Nanobody variants against a Clostridium head decoration protein

The target was a head decoration protein from Clostridium: MDLFKKEGEFIPDSLFAGNDIPVLVEGITIASGQKLKRGTVIGIVTESKLAKKVDSSVSDGSENPECILTDDVDATNANVKSTGYISGYFNRSSLIVGDSDNIETYKNKLRILGIFVK

The starting binder was this nanobody: QVQLVESGGGLVQAGGSLRLSCAASGRTSSVKATGWFRRAPGKEREFVATISWDDLILFYTDSVKGRFTISRDHAKNTVSLQMNSLRPEDTAVYYCAAGDRLRALYDEERYNYWGQGTRVTVSA

Residues are numbered sequentially along each chain, not by an antibody scheme. In the starting model, the binder's CDR2 lay against a target helix bearing N108, K109, I112 and L113, and against the loop at G61 and N64. CDR3 reached the target's strand residues E26, I44 and K49, along with T46, I86 and the helix. All structures and outcomes here came from computation, not experiment. Each step mutated the best design so far, called the template.

With D107G introduced in step 1, the binder's predicted affinity fell, and the start remained the template. This CDR3 aspartate had only grazed the target's K49, yet the variant could not be placed reliably. So slight a contact hardly explains the loss, though glycine may have loosened the loop.

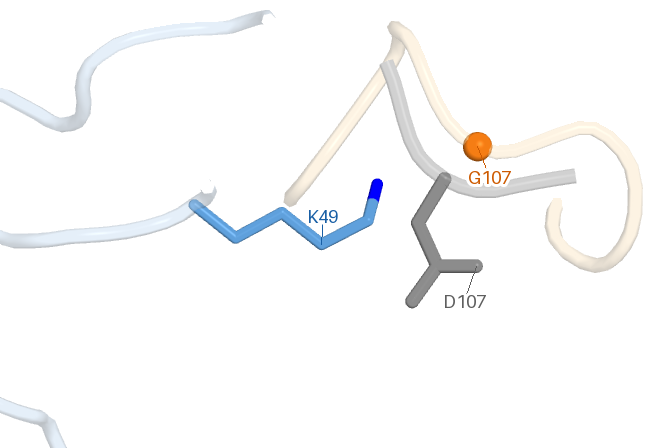
D107G near target K49, with the old side chain in gray, the new in orange and target residues in blue. Dashes in these pictures mark polar contacts in a single prediction; only those that persist from model to model count as bonds in the text.

After D54S and D107E in step 2, the modelled interface was plausibly far less stable. Binder D54, in CDR2, had rested on the target's I112, with D107 near its K49. The variant had no dependable pose, so neither mutation could be singled out, and the pair was dropped.

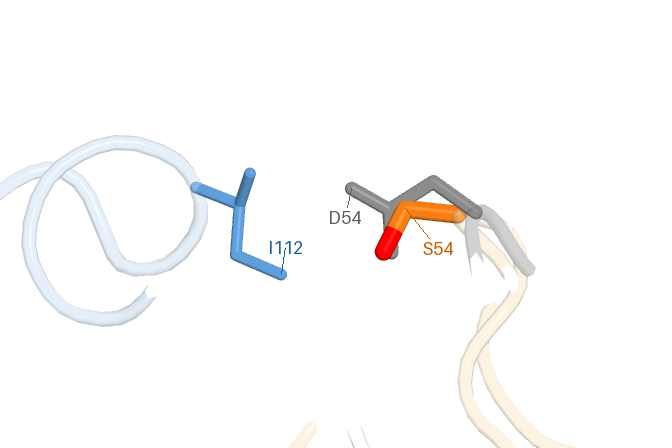
D54S laid onto the template's pose, beside target I112.

Step 3 modified the binder through F59Y and R103Y, and its predicted affinity held roughly steady. In CDR2, Y59 kept the ring against target G61 and N64 and added a hydrogen bond to E66. In CDR3, R103 had packed against target I86 and L113 and hydrogen-bonded to their backbones, whereas tyrosine lay against E26, E66 and I86. Gains and losses may have cancelled, and the template was unchanged.

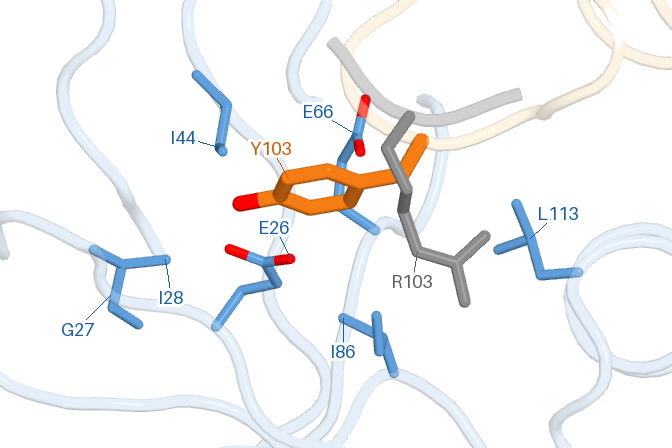
R103Y among target E26, G27, I28, I44, E66, I86 and L113.

The computed verdict on I57W and R103S, in step 4, was greatly reduced binding, and neither was kept. Binder I57 had nestled against K109, I112 and L113 of the target helix. Tryptophan may have been too large there, and serine too short to reach arginine's backbone partners, but no trustworthy pose emerged to check either idea.

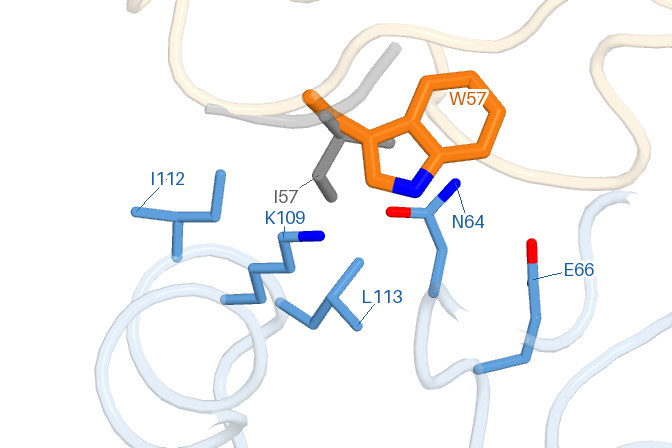
I57W laid onto the template's pose, with target N64, E66, K109, I112 and L113.

With A104R and D107E introduced into CDR3 in step 5, predicted affinity rose, and this variant became the template. A104 had merely brushed the target's E66. Arginine formed a salt bridge with target E26 and a hydrogen bond to the backbone of G27, while its own backbone bonded to E66. E107 made no lasting contact. A long, positive side chain suits this acidic patch, making R104 the likelier contributor, although A104R was not tested alone.

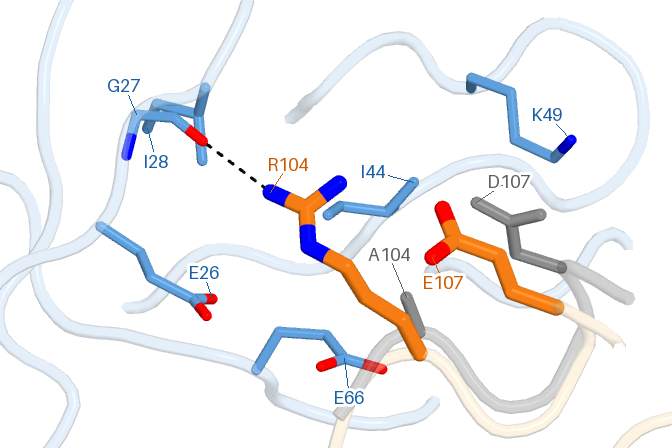
A104R and D107E with target E26, G27, I28, I44, K49 and E66.

The modelled interface after R104L and N112D, in step 6, was plausibly less stable, so the template stood. Leucine gave up arginine's polar bonds and only skimmed target I44 and E66, and binder Y106 lost its packing on I44. Binder position 112, in CDR3, had no consistent target contact before or after, which suggests that the loss came from position 104.

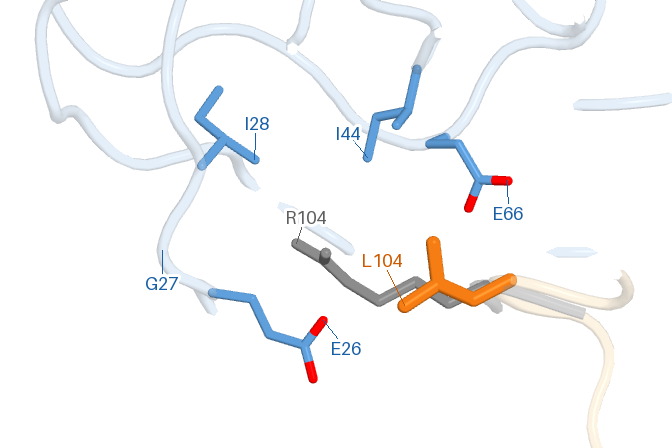
R104L with target E26, G27, I28, I44 and E66.

Step 7 altered the binder through L56I and R103Y, and its predicted affinity fell sharply. In the template, CDR2's L56 lay on target N108 and I112, while R103 now only packed against I86. The variant found no convincing placement and was set aside.

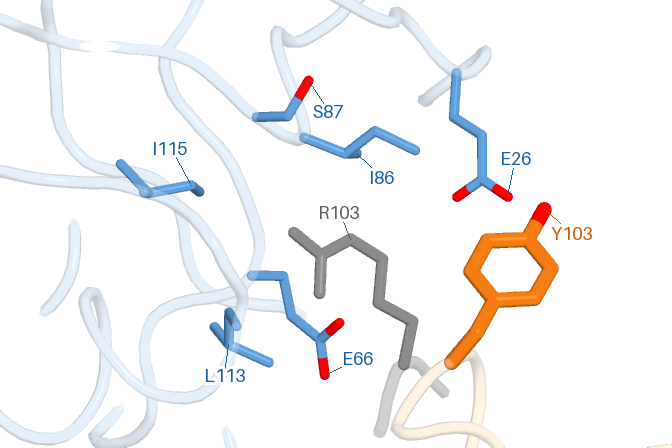
R103Y laid onto the template's pose, with target E26, E66, I86, S87, L113 and I115.

For R104V in step 8, the predicted verdict was much weaker binding, and arginine stayed. The variant's pose was uncertain, but a short, nonpolar valine cannot replace the salt bridge to target E26 or the side-chain hydrogen bond to G27, which probably accounted for the loss.

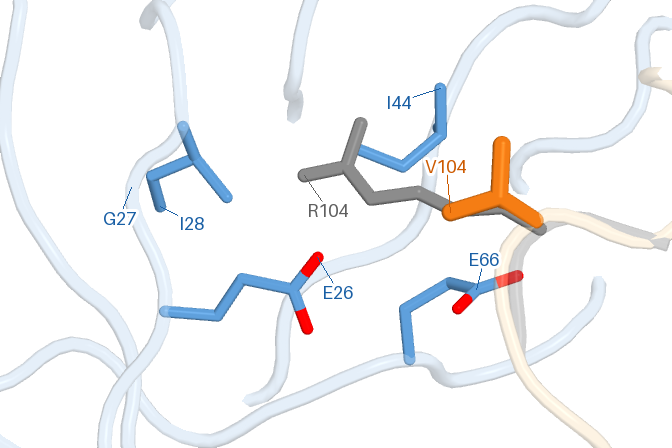
R104V with target E26, G27, I28, I44 and E66.

With R103Y introduced alone in step 9, predicted affinity dropped steeply, and the template was retained. Arginine had leaned on target I86, and the tyrosine variant had no reliable pose. This mutation could therefore explain step 7 by itself. It had been tolerated in step 3, so its effect apparently depended on context, perhaps on having Y59 or the small A104 in the binder.

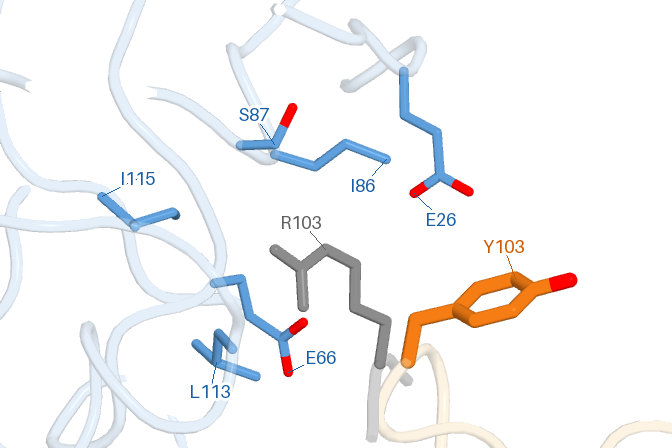
R103Y superimposed on the template's pose, near target E26, E66, I86, S87, L113 and I115.

After L56W and F59H in step 10, the interface was predicted to be far less stable, and both were discarded. Binder L56 had covered target N108 and I112, and F59 had covered G61 and N64. Extra bulk at the helix or a more polar ring at the loop could have been responsible, but the pose was too uncertain to say.

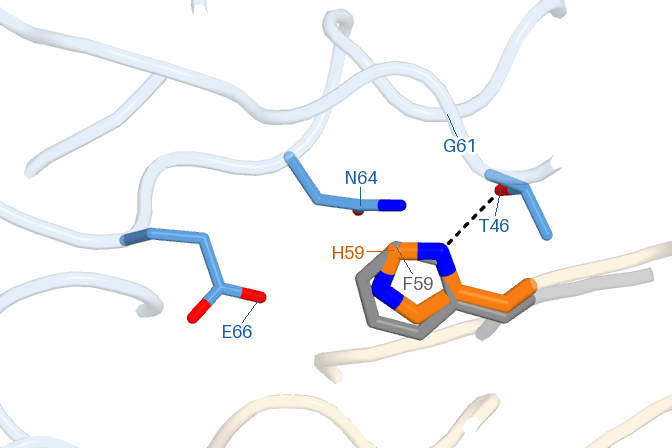
F59H with target T46, G61, N64 and E66.

Step 11 changed CDR3 through Y106W, and the binder's predicted affinity rose greatly, making this the new template. Tyrosine had packed against target I44, T46 and K49. Tryptophan kept the first two and exchanged K49 for E66, its broader ring probably covering the nonpolar surface around I44 more fully. Nearby, binder F59 picked up a contact with target T46 as the framework's F47 lost its own.

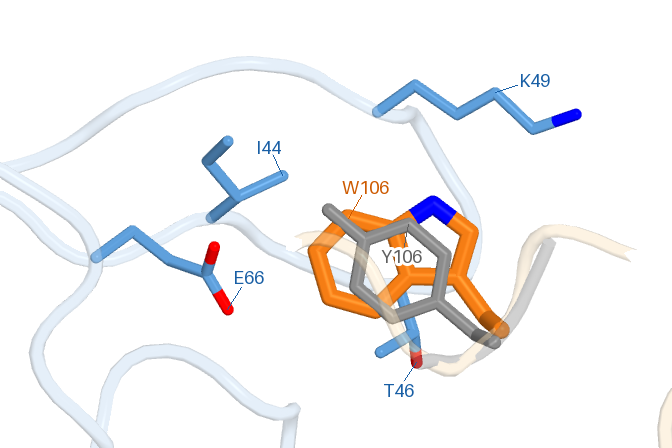
Y106W with target I44, T46, K49 and E66.

The computed verdict on D54M and F59T, in step 12, was reduced binding, and the pair was not kept. Methionine scarcely reached target I112, where aspartate had packed. Threonine held on to target T46 and hydrogen-bonded to N64, but lost the ring's packing on G61 and N64. Either loss may have mattered, and a new contact between binder R104 and target I44 did not compensate.

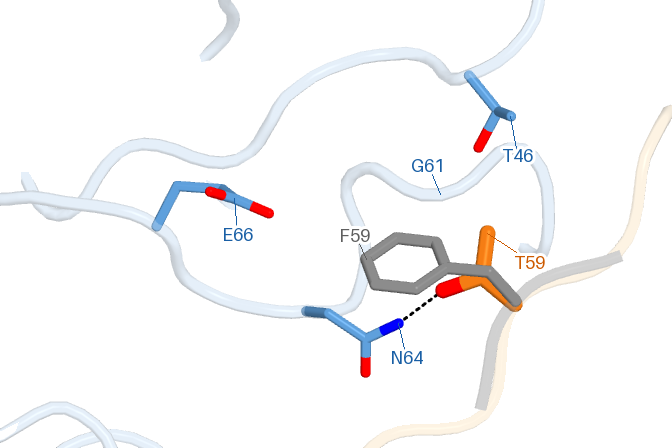
F59T with target T46, G61, N64 and E66.

With L56I and W106Y introduced in step 13, predicted affinity fell a long way, and the template stood. I56 added target K109 to leucine's contacts, Y106 returned from target E66 to K49, and the binder's framework K65 lost its hydrogen bond to the backbone of target S59. Undoing step 11 was probably the main cost, though L56I was not isolated.

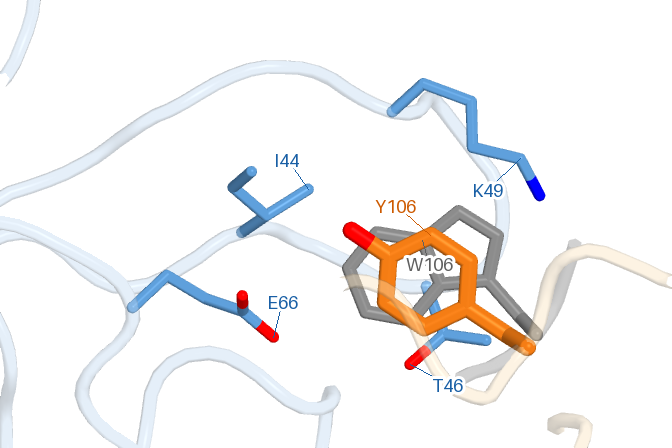
W106Y with target I44, T46, K49 and E66.

The modelled interface after F59S, in step 14, was plausibly much less stable, so phenylalanine stayed. Its ring had spanned target T46, G61 and N64, whereas serine offered only a hydrogen bond to T46. Binder F47 regained its contact with T46, but W106 lost target E66. A small polar group seemed a poor substitute for aromatic packing here.

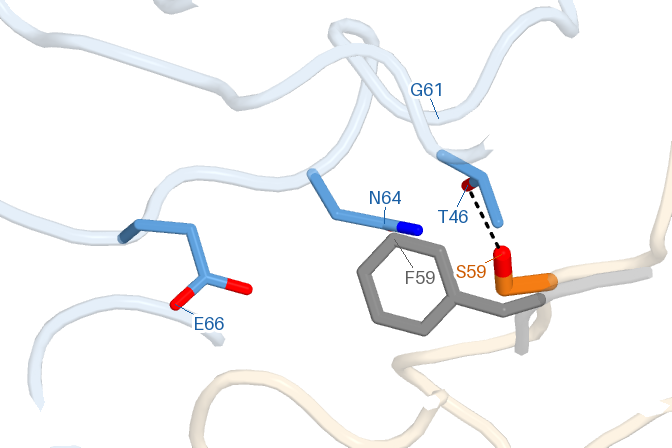
F59S with target T46, G61, N64 and E66.

Step 15 modified the binder through R103W and R104K, and its predicted affinity fell heavily. In this template, R103 packed against target E66, I86 and L113 and again bonded to the backbones of the latter two, while R104 engaged E26, G27 and E66. The variant could not be positioned with confidence and was dropped. Lysine keeps the charge, but neither replacement has arginine's spread of hydrogen-bond donors, which may have mattered at either position.

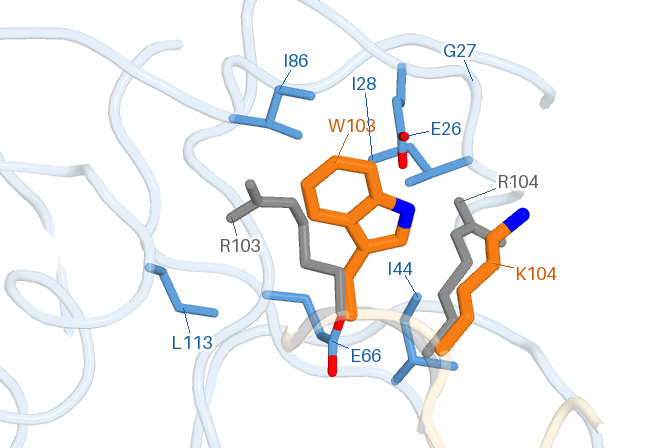
R103W and R104K laid onto the template's pose, with target E26, G27, I28, I44, E66, I86 and L113.

For L56W alone in step 16, the predicted verdict was greatly reduced binding, and leucine was retained. Tryptophan still touched target N108 but lost leucine's contact with I112, suggesting that the larger ring could not settle against the helix.

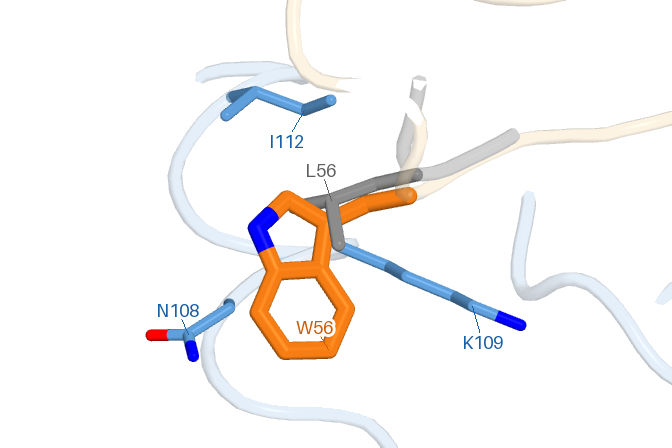
L56W with target N108, K109 and I112.

The best design overall came from step 11 and carried A104R, Y106W and D107E. It was predicted to bind far better than the start, with moderate confidence in its modelled interface.

Its sequence was: QVQLVESGGGLVQAGGSLRLSCAASGRTSSVKATGWFRRAPGKEREFVATISWDDLILFYTDSVKGRFTISRDHAKNTVSLQMNSLRPEDTAVYYCAAGDRLRRLWEEERYNYWGQGTRVTVSA

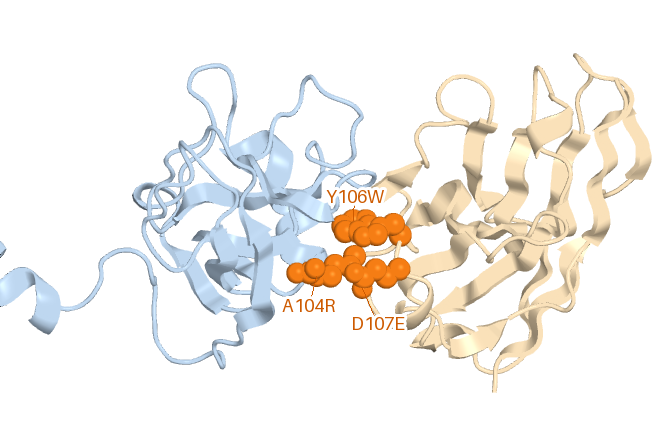
The final complex, with the target in pale blue, the binder in pale orange and side chains that differ from the start as orange spheres.

Against this target, the predictions favored a CDR3 with tryptophan at 106 over the target's I44, T46 and E66, arginine at 104 reaching E26 and G27, and arginine at 103 reaching the backbone of I86 and L113. In CDR2, they favored aliphatic L56 and I57 on the target helix around I112, flanked by binder D54 and CDR3's L102, although the case for those last three positions rested mainly on contacts. Binder position 59 appeared to need an aromatic ring, phenylalanine or possibly tyrosine, over target G61 and N64. The predictions argued against aliphatic residues at binder position 104, tryptophan at 56, small polar residues at 59, glycine at 107, and tyrosine at 103 alongside R104.